# Minibinder substitutions against a Lysobacter DUF952 protein

The target was a DUF952 domain-containing protein from Lysobacter.

Target sequence: MDNLFRVISAAELALATASGLVPRCPSDERSNCVHLNHRIDVETVANLYFTPDEAPVVLEIRRSDIEEGLAFAPPTEGKPFGQVTLARPNILLTSVVAVHPLDVVQFNSLPTFKFAAGA

Starting binder: MEEERERRFRELIERIERALEDPGASLDEIIELAREAVEAASPEQRSWAYALLSALEHLRERIPKLSPPSARYQLRKLANLFRALARGERPQ

Here is the predicted structure of the unmutated complex.
């Protein structure tokens, strides 16, 4: 059972540190659940939704802490990556087992995120 | 008919790309072009076209909170991703 991941901004990490809870994003609020990602989709999500000024990091979430309430949807015609949702209001910061950096490299003359945490 | 759909898809993507690099272009208009592109997309293209549409809608929500350099960065990133899609490359 592989752990799950979430990209957050440095500002969100600071809020989590102060409160003990990973903050909800607007998408979480609209759907009343927490959105997570498989490891293989992390780099794509970072590049679709974040800017270098936000200094995003990647949270690794202990799967065993959140097994109840997880839902998985495979990629579909309208969604290029698998969907992971958790039917809870928040994730506890204590469930975060690692905070991984995102490297910034130049690609097509733009700073671009690379997720190198691996094998 | 398949050829006509593919030509329309590429034309829409090229218009989106140019509009994303134009500081005077309306993001609402770009989103409407992206919706049309999703409808014109082949099954192989549609998942990524939809992801890019969703990224545009997310950006529209965030722009009031972004600095101008951050907004320009995100617009340029999306233009590069749309360009890759039009060329048949995996957007990265």
């Amino acid at each position: 059972m592989d752990n799950l991941f979430r990209v957050i901004s440095a500002a969100e990490l600071a809020l989590a540190t102060a409160s003990g809870l990973v903050p909800r994003c607007p998408s979480d609020e609209r759907s009343n659940c927490v959105h997570l990602n498989h490891r293989i989709d992390v780099e794509t999500v970072a590049n679709l939704y974040f800017t270098p000024d936000e200094a995003p990091v990647v949270l690794e979430i202990r799967r065993s802490d959140i097994e109840e309430g997880l839902a998985f949807a495979p990629p579909t015609e309208g969604k290029p990556f698998g969907q992971v949702t958790l039917a809870r209001p928040n994730i506890l910061l204590t469930s975060v087992v690692a905070v991984h950096p995102l490297d910034v490299v130049q690609f097509n003359s733009l700073p671009t995120f690379k997720f190198a945490a691996g094998a | 008919m398949e050829e006509e759909r593919e030509r329309r898809f590429r034309e829409l993507i090229e218009r989106i790309e140019r509009a994303l690099e134009d500081p005077g272009a309306s993001l609402d208009e770009i989103i409407e072009l992206a919706r049309e592109a999703v409808e014109a997309a082949s099954p192989e293209q549609r998942s990524w076209a939809y992801a890019l549409l969703s990224a545009l809608e997310h950006l529209r929500e965030r722009i009031p909170k972004l600095s101008p350099p951050s907004a320009r960065y995100q617009l340029r990133k999306l233009a590069n991703l749309f360009r890759a899609l039009a060329r048949g490359e995996r957007p990265q």

All structures and effects on binding were predicted by computer rather than measured.

## Trial 1: Q74->M

Q74->M, in binder helix 4, was predicted to improve binding and was carried forward. Glutamine had hydrogen-bonded to the backbone of target L48 and rested against T51. Methionine gave up the bond but kept the T51 contact, suggesting that a flexible nonpolar chain suited this spot better than an amide.

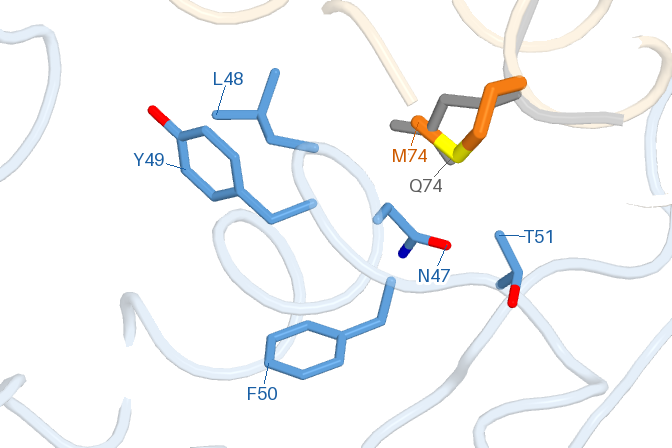
Q74->M near target L48 and T51, with the old side chain gray, the new one orange and target residues blue. Each close-up shows one of several predicted models, with close polar atoms joined by dashes; the description keeps to bonds found in a majority of the models.

## Trial 2: L81->P

With L81->P in helix 4, the design ranked lower. Leucine had only grazed target L48, and proline made no consistent contact. Binder N80 gained a hydrogen bond to target N108, while binder K77 lost one to target T112. Proline lacks a backbone NH and may have distorted the helix.

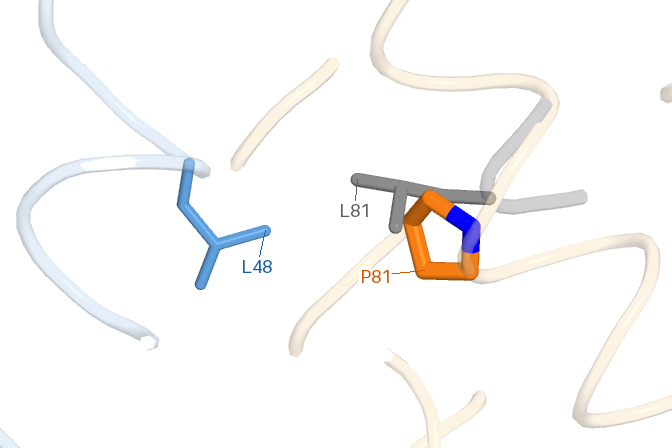
L81->P beside target L48.

## Trial 3: Y73->R

Predicted affinity decreased sharply with Y73->R in helix 4. Tyrosine had lain against target T51, P52, L110 and P111 and hydrogen-bonded to the P111 backbone. The arginine variant could not be placed reliably. A charged chain was probably a poor replacement for a ring on this largely nonpolar patch.

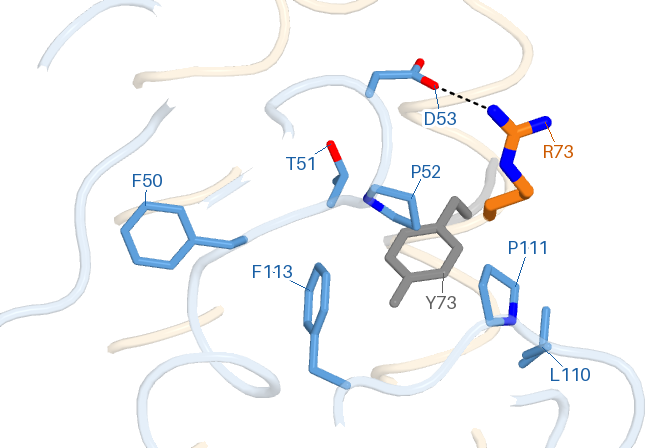
Y73->R among target T51, P52, L110 and P111.

## Trial 4: M74->I

M74->I made the modelled interaction much weaker. Methionine had touched target T51, whereas isoleucine left the binder's placement uncertain. Both are nonpolar, so shape may have mattered: isoleucine branches next to the backbone, unlike either methionine or the original glutamine.

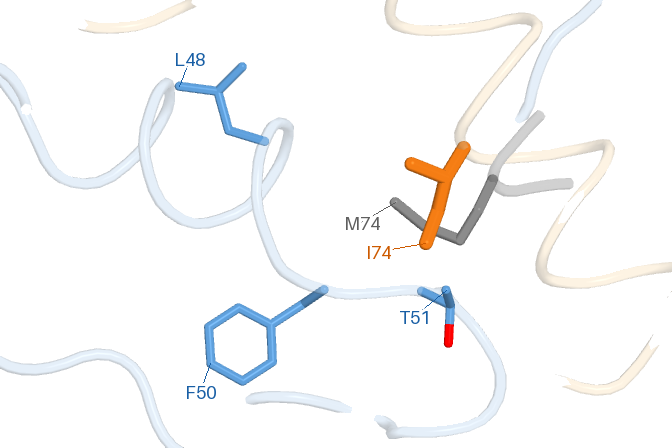
M74->I near target L48, F50 and T51.

## Trial 5: Y50->D

Y50->D, in helix 3, left the ranking essentially unchanged and was not kept. Tyrosine had contacted target E77 and G78. Aspartate reached only G78, while binder S70 gained contact with target T51. The aromatic ring seemed dispensable at this stage.

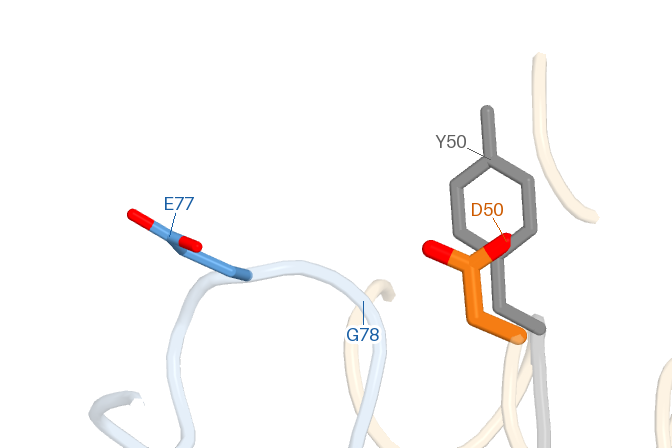
Y50->D beside target E77 and G78.

## Trial 6: K77->L

The helix 4 substitution K77->L was predicted to impair binding severely. Lysine had lain against target N47 and hydrogen-bonded to it and to T112. No dependable pose emerged with leucine, whose side chain cannot donate hydrogen bonds, so those polar links were probably important.

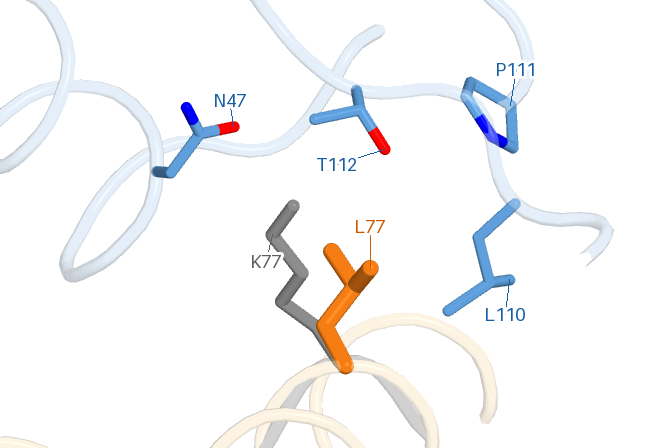
K77->L, laid onto the earlier design's pose, near target N47 and T112.

## Trial 7: S54->D

Predicted affinity increased with S54->D in helix 3, which joined M74 in the best design so far. Serine had scarcely reached target Y49, but aspartate formed a hydrogen bond with it. The slightly longer side chain, a good acceptor for a tyrosine hydroxyl, plausibly closed the gap.

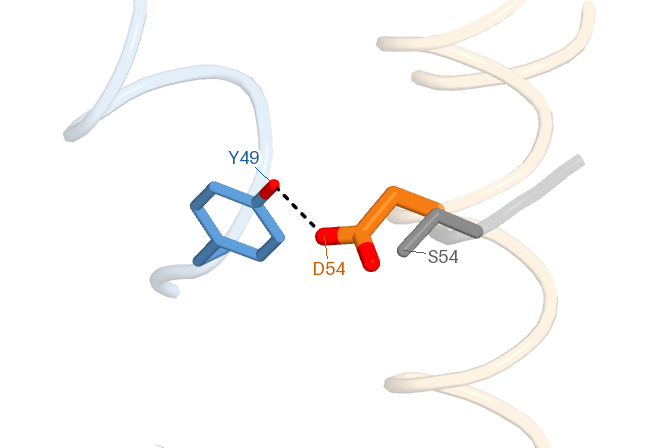
S54->D beside target Y49.

## Trial 8: A51->R

A51->R, also in helix 3, ranked higher and was retained alongside M74 and D54. Alanine had touched target P80 and F81. Arginine preserved those contacts and added a hydrogen bond to the P80 backbone, while binder D54 also came against P80. A long chain ending in a donor appeared to serve both the loop's nonpolar surface and its exposed carbonyl.

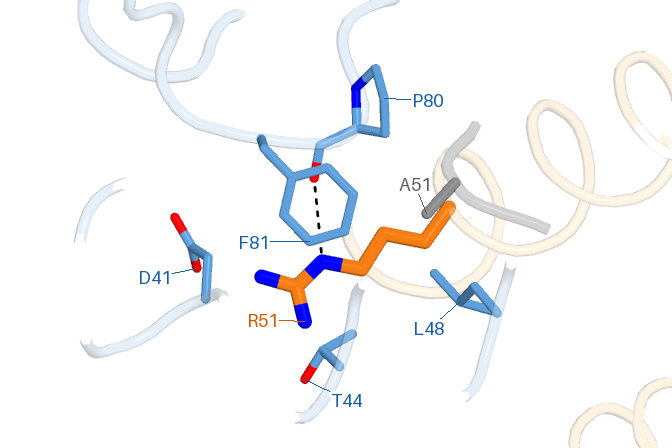
A51->R near target P80 and F81.

## Trial 9: R51->T

The modelled interaction became weaker with R51->T. Threonine touched target L48 and P80 but lost F81 and the P80 backbone bond. Binder W48 gained contact with P80, yet binder Y50 lost a hydrogen bond to the target G78 backbone, and binder D54 and A55 parted from target P80 and L48, respectively. Threonine was probably too short to hold the loop as arginine had.

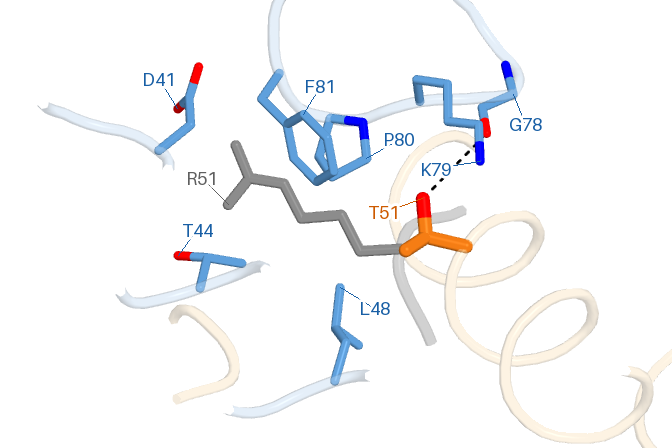
R51->T near target L48, P80 and F81.

## Trial 10: S70->N

S70->N, in helix 4, had no clear effect on predicted affinity, so serine stayed. Both residues touched target T51 and hydrogen-bonded to D53, with asparagine also leaning against D53. Either small polar side chain seemed adequate.

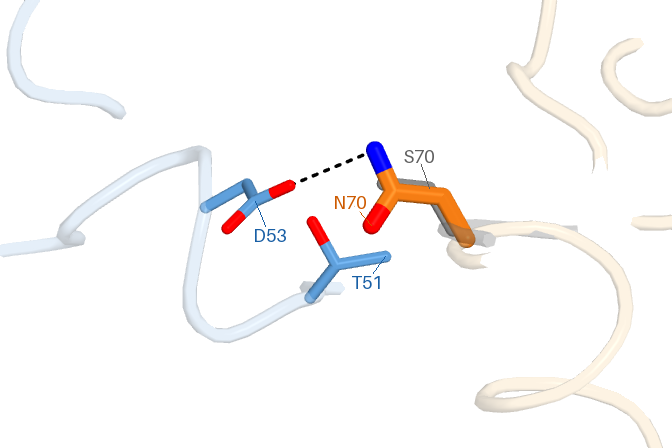
S70->N beside target T51 and D53.

## Trial 11: A55->Y

The design ranked far lower after A55->Y in helix 3. Alanine had sat against target L48, and tyrosine added contact with Y49 and a hydrogen bond to the L48 backbone. Binder W48 gained target P80, but binder Y50 lost its hold on target G78 and binder R51 left target F81. The bulky ring may have pushed the helix out of position along that loop.

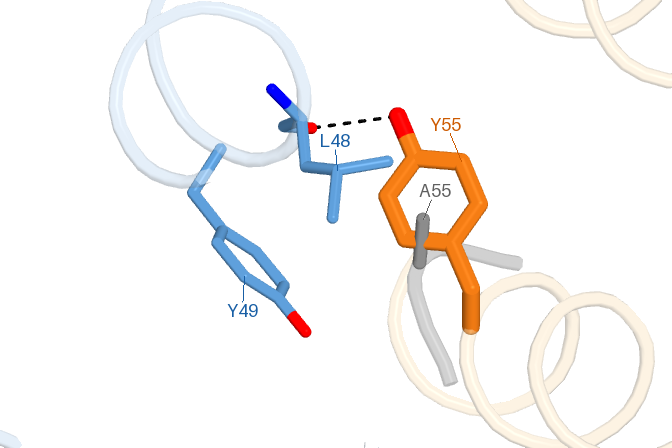
A55->Y beside target L48 and Y49.

## Trial 12: H58->K

H58->K, in helix 3, ranked about level with the best design so far and was not adopted. Lysine maintained histidine's contact with target Y49 while bringing a positive charge near target R30. Any repulsion was apparently mild or offset.

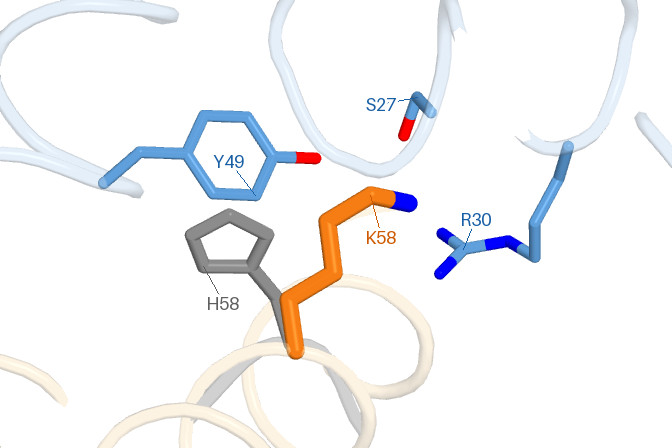
H58->K near target R30 and Y49.

## Trial 13: S70->I

S70->I was predicted to impair binding greatly. Isoleucine touched target T51 and D53 but could not reproduce serine's hydrogen bond to D53. On helix 3, binder Y50 and R51 lost their bonds to the backbone of target G78 and P80. A branched hydrocarbon beside the carboxylate may have unsettled the wider interface.

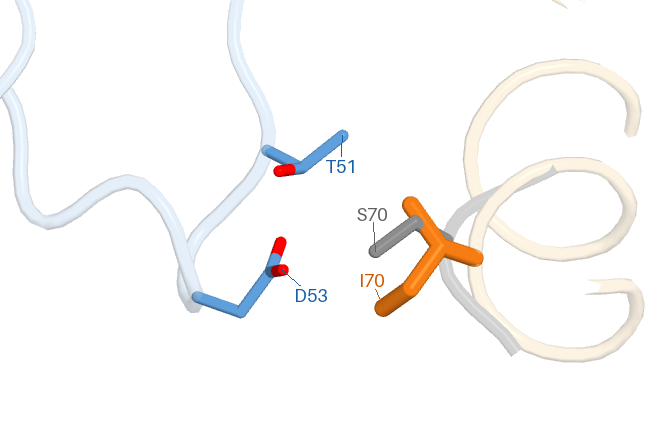
S70->I beside target T51 and D53.

## Trial 14: Y73->V

Y73->V brought a large decrease in predicted affinity. Of tyrosine's target partners, valine retained only P111, without the backbone hydrogen bond. New links, including binder S67 to target D53 and binder K77 to the target P111 backbone, did not compensate, and binder Y50 and R51 again lost their backbone bonds. Together with the arginine result, this suggested a need for tyrosine's broad ring and perhaps its hydroxyl.

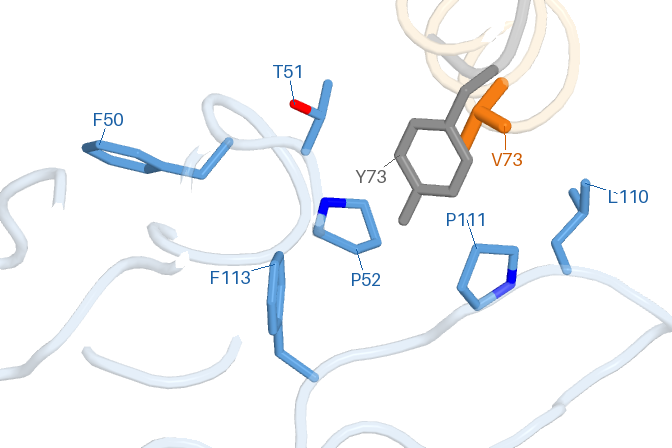
Y73->V among target T51, P52, L110 and P111.

## Trial 15: W48->E

With W48->E in helix 3, the modelled interaction got weaker. Tryptophan had rested on target T44, whereas glutamate found no lasting partner. Binder R51 gained a salt bridge to target D41, but this apparently did not make up for the surface the ring had covered.

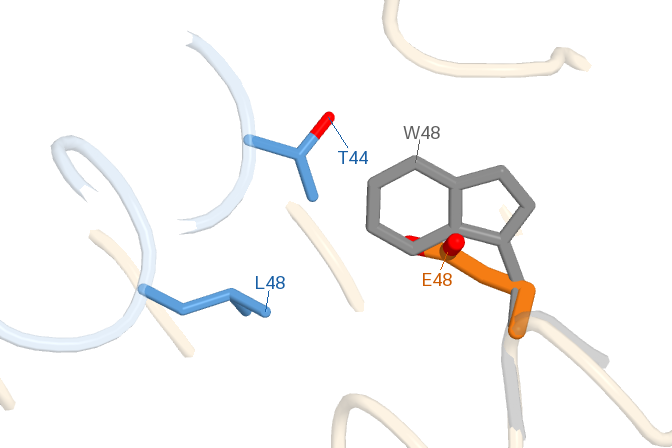
W48->E near target T44 and L48.

## Trial 16: Y50->R

Y50->R ranked much lower. Tyrosine had contacted target E77 and G78 and hydrogen-bonded to the G78 backbone. Arginine only brushed them, forming no salt bridge with E77, and binder R51 lost its bond to target P80. Because aspartate had been tolerated, albeit in an earlier design, arginine's length or its charge beside R51 may have mattered more than the missing ring.

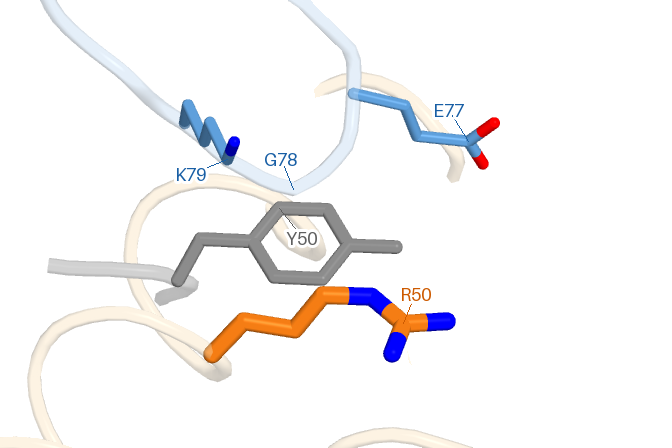
Y50->R near target E77, G78 and K79.

## Trial 17: S70->R

Predicted affinity fell steeply with S70->R. Arginine replaced serine's hydrogen bond to target D53 with a salt bridge and contacted target T51, D53 and E54. However, binder Y50 and R51 lost their bonds to the target backbone. Although the charge suited this acidic patch, the side chain was probably too large to fit without shifting the binder.

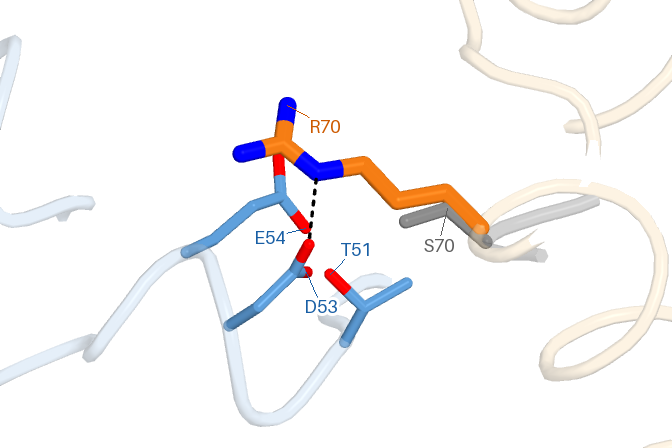
S70->R near target T51, D53 and E54.

## Trial 18: R51->V

R51->V was predicted to impair binding. Like threonine, valine touched target L48 and P80 while giving up F81 and the P80 backbone bond. Binder Y50 lost its bond to target G78, and binder A55 left target L48. Short branched residues, polar or not, seemed to lack the necessary reach.

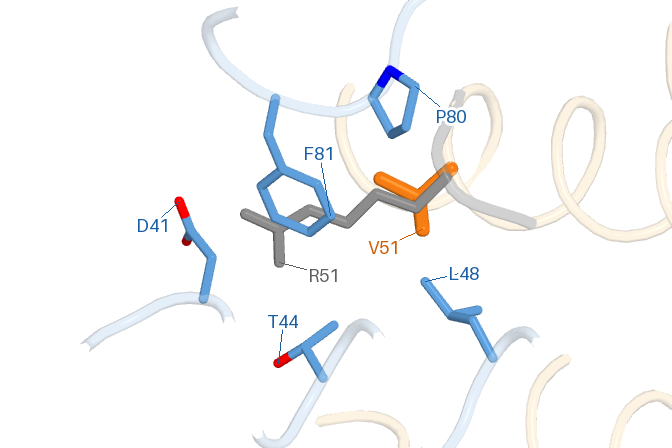
R51->V near target L48, P80 and F81.

## Trial 19: S70->V

The modelled interaction was far weaker with S70->V. Valine kept the target T51 contact but lost serine's bond to D53. Binder K77 gained a bond to the target N47 backbone, while binder Y50 and R51 lost their backbone bonds and binder D54 left target P80. Since even this modest nonpolar residue fared poorly, position 70 appeared to need polarity as well as compactness.

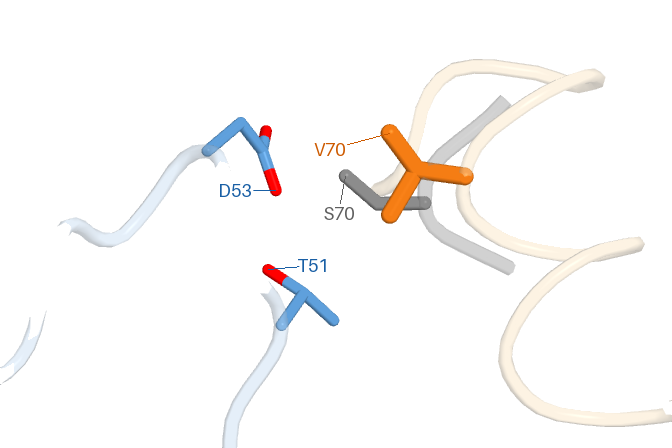
S70->V beside target T51 and D53.

## Final design

The best design overall combined Q74->M, S54->D and A51->R. It ranked far higher than the start, and its interface was predicted with confidence.

Final binder: MEEERERRFRELIERIERALEDPGASLDEIIELAREAVEAASPEQRSWAYRLLDALEHLRERIPKLSPPSARYMLRKLANLFRALARGERPQ

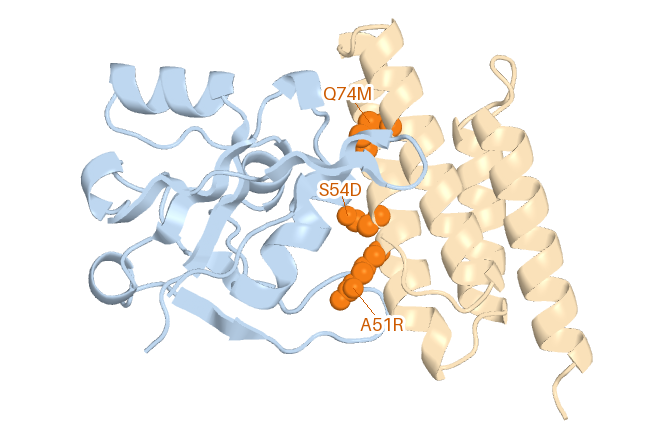
The final complex, with the target pale blue, the binder pale orange and side chains that differ from the start as orange spheres.

## What the predictions favored

On binder helix 4, the predictions favored tyrosine at 73 to cover target T51, P52, L110 and P111, and lysine at 77 to hydrogen-bond to target N47. Position 74 did best with flexible, unbranched methionine against target Y49 and T51. Position 70 called for a small polar partner for target D53, either serine or asparagine.

On helix 3, they favored tryptophan at 48 against target T44, arginine at 51 reaching target P80 and F81, aspartate at 54 bonding to target Y49, and small alanine at 55 against target L48. Position 58 accepted histidine or lysine, and position 50 tyrosine or, in an earlier design, aspartate. Binder E61 and R62 formed salt bridges with target R30 and E54, and binder R76 touched target L110, but these positions were not varied.

The changes to avoid were proline at 81, branching next to the backbone at 51, 70, 73 or 74, arginine at 50, 70 or 73, glutamate at 48, bulk at 55 and leucine at 77. A new local contact was often not enough: many lower-ranked designs gained one while losing the binder's hydrogen bonds to the backbone of the target's G78–P80 loop.